# Designing a nanobody against RaiA

The target is the bacterial ribosome-associated translation inhibitor RaiA: MSLHLTFNNMRQSEAVLDHVHQMFNELIKITDNKYPFHVRLNKEEDEKYHVGINCNFQSKQLVSNVDDANLYKALGKSIESIKNQVLKKSHKLRKPVR

The starting nanobody, numbered sequentially along its chain: QWQLVESGGGLVQAGGSLRLSCTASGFVSSIIIAGWYRQTAGNEREWVAAIDQKGNTNYADSVKGRFTISRDNAKNTVYLQMNSLKPEDTAVYYCAAFVGPNYNESHVDFYWGQGTPVTVSS

This is the structural model for those sequences.
Amino acid sequence: MSLHLTFNNMRQSEAVLDHVHQMFNELIKITDNKYPFHVRLNKEEDEKYHVGINCNFQSKQLVSNVDDANLYKALGKSIESIKNQVLKKSHKLRKPVR
Amino acid sequence: QWQLVESGGGLVQAGGSLRLSCTASGFVSSIIIAGWYRQTAGNEREWVAAIDQKGNTNYADSVKGRFTISRDNAKNTVYLQMNSLKPEDTAVYYCAAFVGPNYNESHVDFYWGQGTPVTVSS
Repeated sequence: MSLHLTFNNMRQSEAVLDHVHQMFNELIKITDNKYPFHVRLNKEEDEKYHVGINCNFQSKQLVSNVDDANLYKALGKSIESIKNQVLKKSHKLRKPVR
Repeated sequence: QWQLVESGGGLVQAGGSLRLSCTASGFVSSIIIAGWYRQTAGNEREWVAAIDQKGNTNYADSVKGRFTISRDNAKNTVYLQMNSLKPEDTAVYYCAAFVGPNYNESHVDFYWGQGTPVTVSS
């Protein structure tokens, strides 16, 4: 399992699922598909969305929460936050050991 | 425990055809939406085609008119019929699917298959 999605006050659709997957491709690649992401998609009202993402990455809980009028902007900003947290931790762990 | 099991890859001449299969096995959960993706060495994984629970399809521009995605719900299987194959179609093809319980559409999980290699020779 790579992604666990929860939908609140909104319906899943092919377009949403495809976008979520496409936007997570880089995260899945840089984490070697070893760490599942938990994604919460919430429609609070028309043109008001909340996206939450959690990942237990290498024994640390990575979290992002973003609001936007556009679902895909909220998702993109939230993913970028998680990506930055992954890259910071990966840089320390990717250094060669003797 | 869900598994996506891919088959049907291989070596084929340009202009030829292959049919890929992807079967979801495990618990009594259903494929909600499935897709095919492909990856060449040194490149990012790219989306190829998708099919939803109602059978509606969508395709990347590079494969429209040559590839057909379909599903057999009784077998919990998704297919990719690849016709008029070109050397540029050479890649590892991955099945991926959102899977969830038949009675609740507010929670879904996404799985990848292990990939099936396709080589199109000129």

All structures and binding effects here are computed rather than measured, and may be mistaken.

## F98L+H107W+D109F

Does F98L+H107W+D109F leave binding intact? No, it is predicted to impair binding.

All three positions lie in the binder's CDR3 loop. In the starting design, F98 rests against target L5, L17 and H21, H107 touches target T6, and D109 meets target M1 and hydrogen-bonds to target H4. Phenylalanine cannot make aspartate's side-chain hydrogen bonds, which may contribute, but the variant cannot be placed reliably. The starting design remains the current lead.

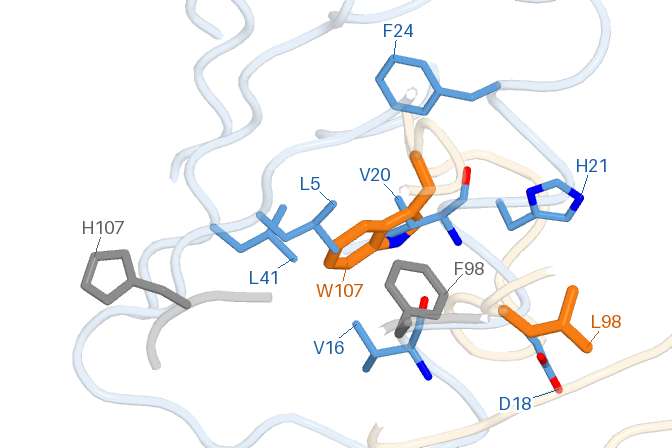
H107W and F98L overlaid on the earlier pose near target L5, V20 and H21, with old side chains gray, new ones orange and target residues blue. In every panel, a dashed line is a polar contact in that particular model; the discussion ignores those that don't recur across predictions.

## F110L

Should we worry that F110L might wreck binding? No, it seems to leave predicted binding about the same.

Binder F110, in CDR3, forms backbone hydrogen bonds with target S2 and L3 and nestles against target L3 and H21. Leucine preserves all of this, suggesting that an aromatic ring is optional. Elsewhere, binder N43 gains a backbone hydrogen bond to target K29 and binder A96 reaches target H21, while binder E44 approaches the similarly charged target E26. The substitution is not kept.

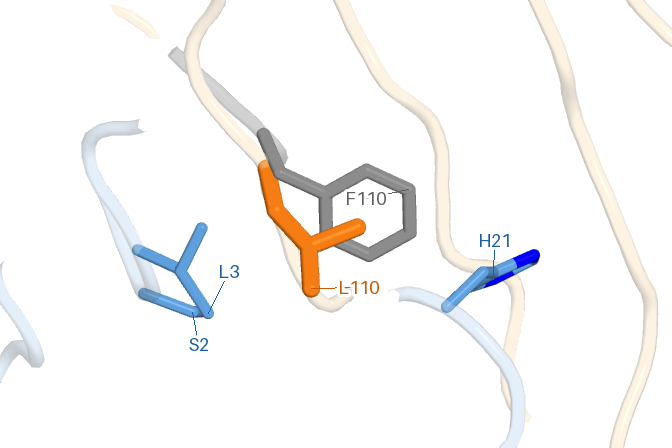
F110L beside target S2, L3 and H21.

## I33L+N104D+F110R

What is the predicted effect of I33L+N104D+F110R on binding? Negative.

Binder I33, in CDR1, leans on target helix residues E14 and L17, whereas binder N104 has no lasting contact. F110R puts a charge where phenylalanine meets the greasy target L3. That is a plausible cost, though the variant's position is uncertain and the three effects cannot be separated. The current lead stands.

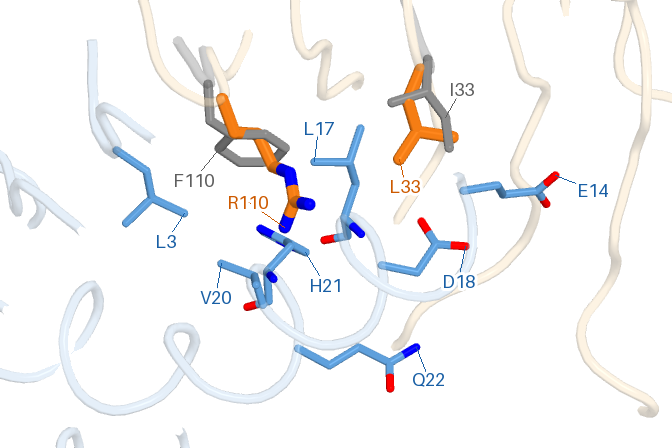
F110R and I33L overlaid on the earlier pose near target L3, E14, L17 and H21.

## S106N

Does binding survive S106N? Yes, and it is predicted to improve.

This CDR3 position hydrogen-bonds to target F7, backbone to backbone, with either serine or asparagine. Nearby, binder V108 gains a contact with target F7, so the benefit may come from a small shift in how the loop lies along the target strand. S106N joins the current lead.

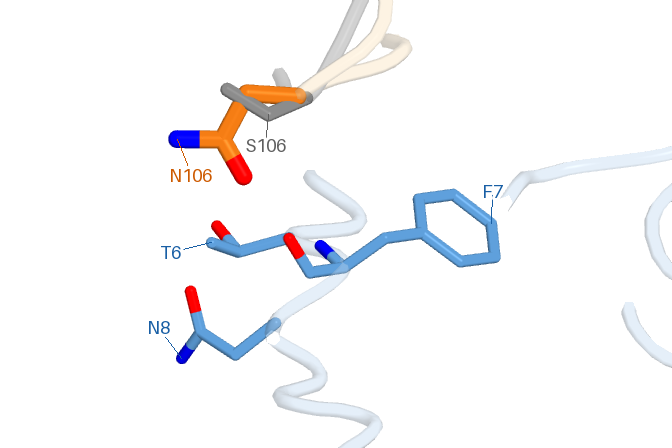
S106N beside target T6, F7 and N8.

## F98L+E105D+D109N

Is F98L+E105D+D109N cause for concern? Yes, binding is predicted to worsen sharply.

Binder E105 only grazes target F7 and Q12, so the other changes look more consequential. F98L shrinks the side chain spanning target L5, L17 and H21, and D109N removes the charge from the partner of target H4. No dependable pose emerges to tell these explanations apart, and all three substitutions are dropped.

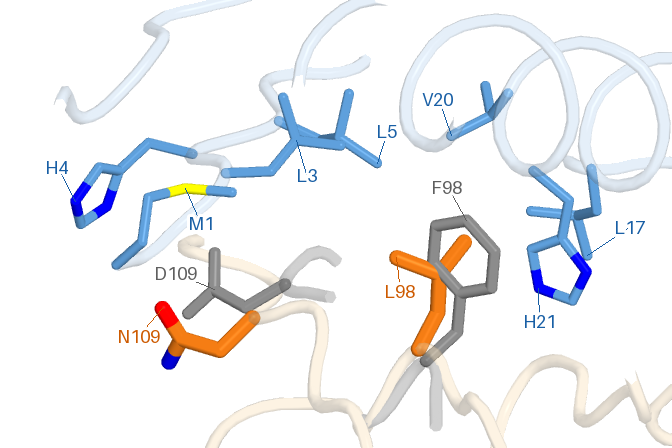
F98L and D109N among target M1, H4, L5, L17 and H21.

## E105A+N106M+F110P

What does E105A+N106M+F110P do to predicted binding? Its effect is strongly negative.

Binder E105 is peripheral, but N106 and F110 both pair with the target's backbone, at F7 and at S2 and L3 respectively. Proline lacks a backbone NH and fits poorly into paired strands, making F110P the likeliest culprit. That is an inference, since the variant has no clear placement. The current lead is unchanged.

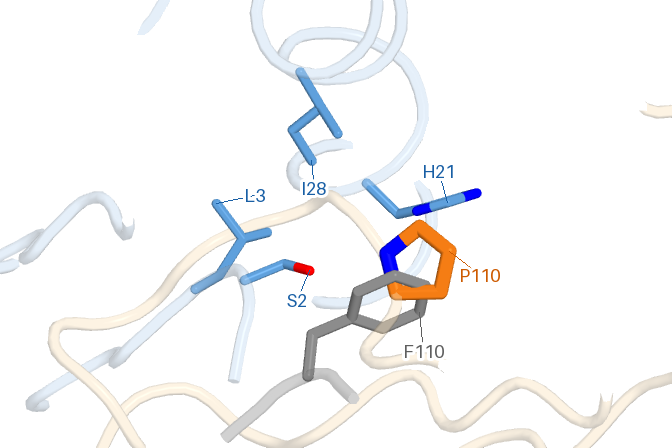
F110P overlaid on the earlier pose near target S2, L3 and H21.

## I32T+D52L+Y111R

Does I32T+D52L+Y111R preserve binding? No, binding is expected to weaken.

Binder D52, in CDR2, sits against target E14, and leucine would remove that meeting of negative charges. However, it also puts a greasy group beside an acid, while I32T and Y111R make the partners of target L17 and M1 more polar. Those costs may outweigh any relief, though the new contacts are uncertain. Nothing carries forward.

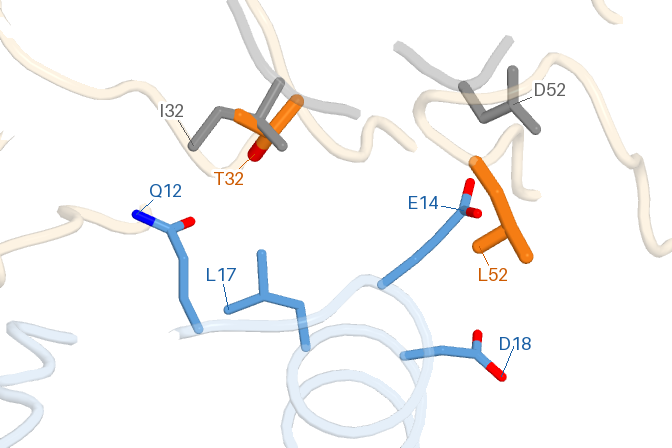
D52L and I32T near target Q12, E14, L17 and D18.

## V108L

Should V108L make us nervous? Yes, binding is predicted to worsen.

Binder V108 pairs with the backbone of target L5 and tucks its side chain against target F7 and L17. With leucine, the complex no longer settles into a convincing arrangement. The longer side chain may crowd this spot, or valine's branching close to the backbone may better support a strand shape. Valine stays.

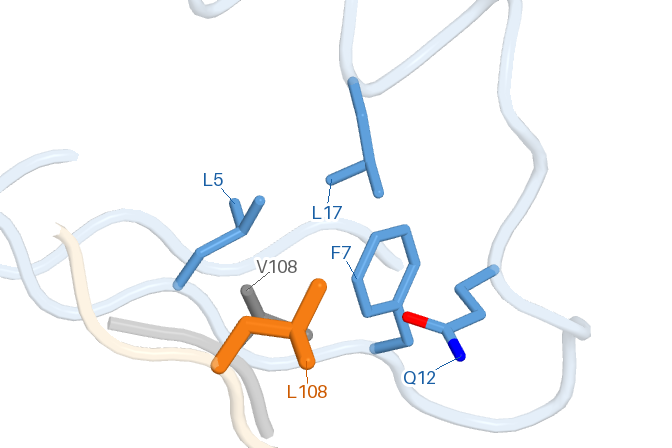
V108L among target L5, F7, Q12 and L17.

## I33L+P101V+H107S

How does I33L+P101V+H107S affect predicted binding? Positively.

Binder residue 33 shifts its contact along the target helix, from E14 and L17 to D18. Binder H107 lies against target H4 in the current lead, while serine merely brushes H4, L5 and T6. Binder D109 also stops packing against target H4, and position 101 has no steady contact either way. These changes do not readily explain the gain, but all three substitutions are kept.

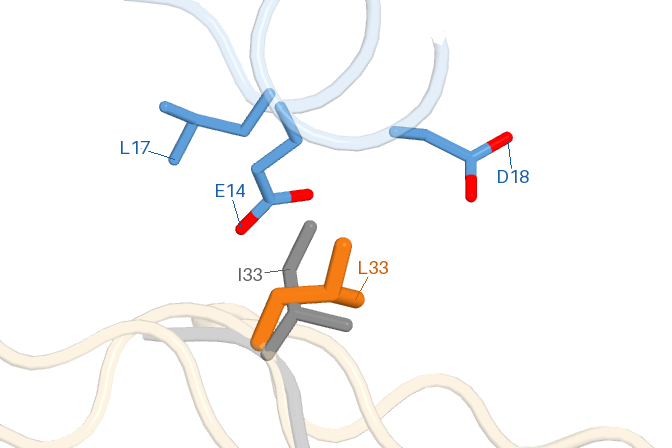
I33L beside target E14, L17 and D18.

## F110V

Does F110V leave binding intact? No, it is predicted to impair binding severely.

Binder F110 holds target S2 and L3 through its backbone while reaching across to target H21. With valine, no reliable complex is found. Since leucine is tolerated here in the starting design, being hydrophobic is apparently not enough: valine may be too short to span strand and helix. The current lead keeps F110.

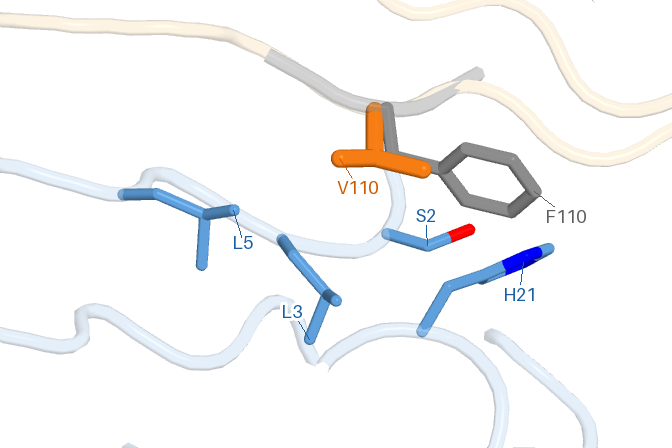
F110V near target S2, L3, L5 and H21.

## I32L+K54G+E105P

Is there reason to fear I32L+K54G+E105P? No, it is predicted to enhance binding.

In CDR1, binder I32 only skims target Q12, E14 and L17, whereas leucine settles against L17, a natural hydrophobic pairing. Binder position 54 still just grazes target E14, and position 105 has no lasting contact before or after. Binder framework residue Y37 also gains a hydrogen bond to target H21. A closer fit along the helix may explain the result, and the three enter the current lead together.

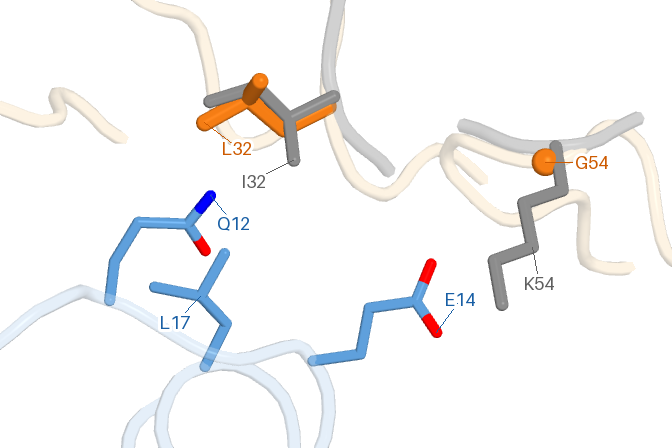
I32L and K54G near target Q12, E14 and L17.

## Q53S+F98Y+F110V

What is the predicted verdict on Q53S+F98Y+F110V? Strongly negative.

Binder Q53 makes a backbone hydrogen bond to target E14, which serine could in principle retain. F98Y adds a hydroxyl near the hydrophobic target L5 and L17. The variant's contacts are unresolved, but F110V is very damaging by itself, so this result says little about the other two. None is adopted.

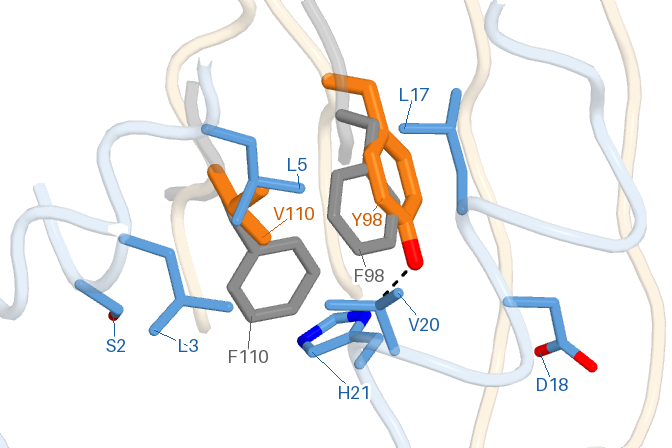
F110V and F98Y among target L3, L5, L17 and H21.

## S30G+N102R+N104D

Does binding hold up under S30G+N102R+N104D? Yes, and it is predicted to improve.

Binder position 30 sits in CDR1, and 102 and 104 in CDR3. None touches the target consistently before or after, so contacts do not explain the gain. Glycine's flexibility or the new charges might influence loop shape. All three become part of the current lead.

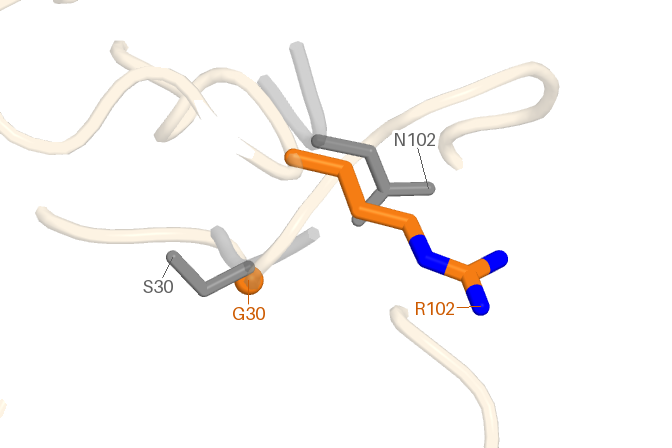
S30G and N102R, with no target residue close enough to be drawn.

## R102G+N106D+F110R

Should we worry about R102G+N106D+F110R? Yes, binding is predicted to become much worse.

Binder R102 has no regular target partner, and N106 binds target F7 through backbone atoms that aspartate shares. Suspicion therefore falls on F110R, which again brings a charge toward target L3, although it is not tested alone and the pose is unreliable. The current lead stays.

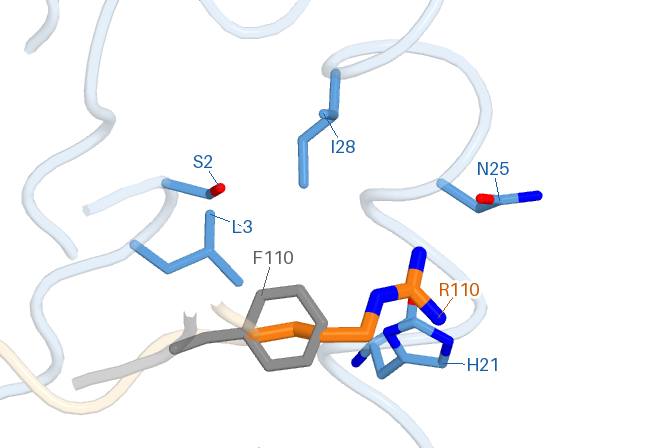
F110R overlaid on the earlier pose near target S2, L3 and H21.

## D52T+F98E+F110L

In brief, what is the expected effect of D52T+F98E+F110L? Very negative.

D52T removes a like charge beside target E14, and F110L is neutral when tried alone earlier. F98E looks the most disruptive, replacing the ring against target L5, L17 and H21 with an acid that is costly to bury. No trustworthy pose confirms this, and the set is discarded.

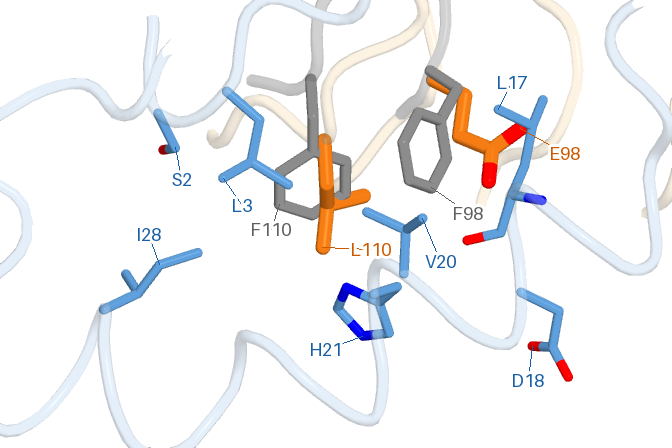
F110L and F98E overlaid on the earlier pose near target L3, L17 and H21.

## Q53S+V99S+F110A

Does Q53S+V99S+F110A leave binding unharmed? No, predicted binding falls steeply.

The nanobody is modelled in a different pose. Binder residue 110 leaves target S2, L3 and H21 for K92 and L93, and binder residue 53 hydrogen-bonds to target E26 instead of E14. Position 99 remains without a steady partner. Alanine is probably too small to anchor the original site, though the other substitutions may contribute. The current lead is retained.

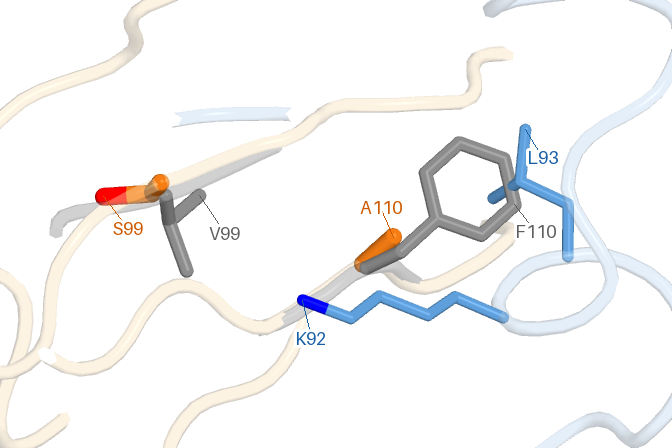
F110A and V99S with target K92 and L93, the earlier binder overlaid on the variant's pose.

## D52S+N56S+F110A

Is D52S+N56S+F110A a threat to binding? Yes, binding is predicted to worsen greatly.

The pose changes here too, with binder A110 against target K92 and L93. In CDR2, residue 52 trades target E14 for glancing contacts with E26, E80 and K83, and the previously unengaged residue 56 meets target E80. Both relocated variants share F110A, which points to the loss of that large side chain as the cause. These substitutions are not kept.

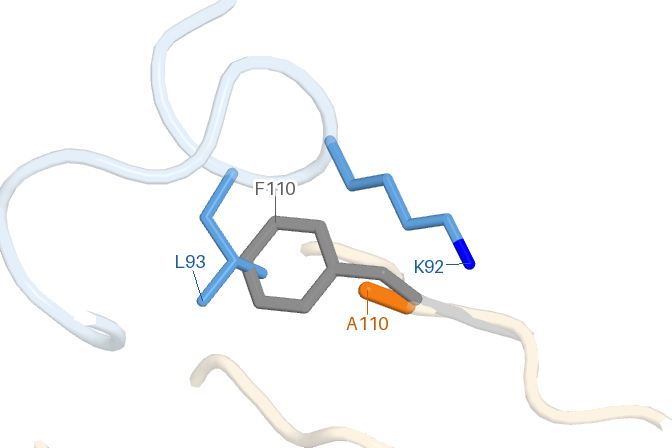
F110A with target K92 and L93, the earlier binder overlaid on the variant's pose.

## The final design

The best design carries S30G+I32L+I33L+K54G+P101V+N102R+N104D+E105P+S106N+H107S. It is predicted to bind far better than the starting nanobody, with a confidently modelled interface.

Its sequence is: QWQLVESGGGLVQAGGSLRLSCTASGFVSGILLAGWYRQTAGNEREWVAAIDQGGNTNYADSVKGRFTISRDNAKNTVYLQMNSLKPEDTAVYYCAAFVGVRYDPNSVDFYWGQGTPVTVSS

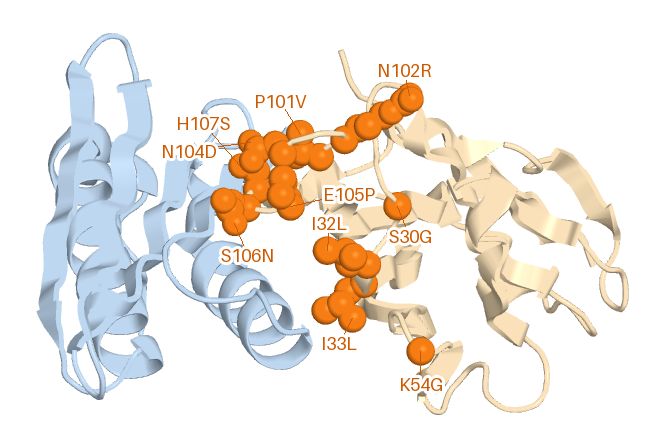
The final complex, with RaiA pale blue, the nanobody pale orange and side chains that differ from the start as orange spheres.

## What RaiA wants from a binder

The predictions favor a CDR3 that runs along the target's first strand, with binder N106, V108 and F110 bonding to the backbone of target F7, L5, and S2 and L3, respectively. Binder D109 adds a hydrogen bond to target H4 and joins binder Y111 against target M1.

They also favor well-fitted hydrophobic side chains between that strand and the neighboring helix: phenylalanine at binder position 110, where leucine is also tolerated, and valine rather than leucine at 108. Phenylalanine appears preferred at 98, although its replacements are only tested in combination.

Along the helix, binder L32 and L33 cover target L17, binder Q53 and Y37 hydrogen-bond to target E14 and H21, and binder E44 forms a salt bridge with target K29.

The predictions disfavor short side chains at binder position 110 and, on evidence from combined substitutions, proline there or a charge at 98 or 110. Every predicted gain leaves F98, V108, D109 and F110 in place and changes the loop residues around them.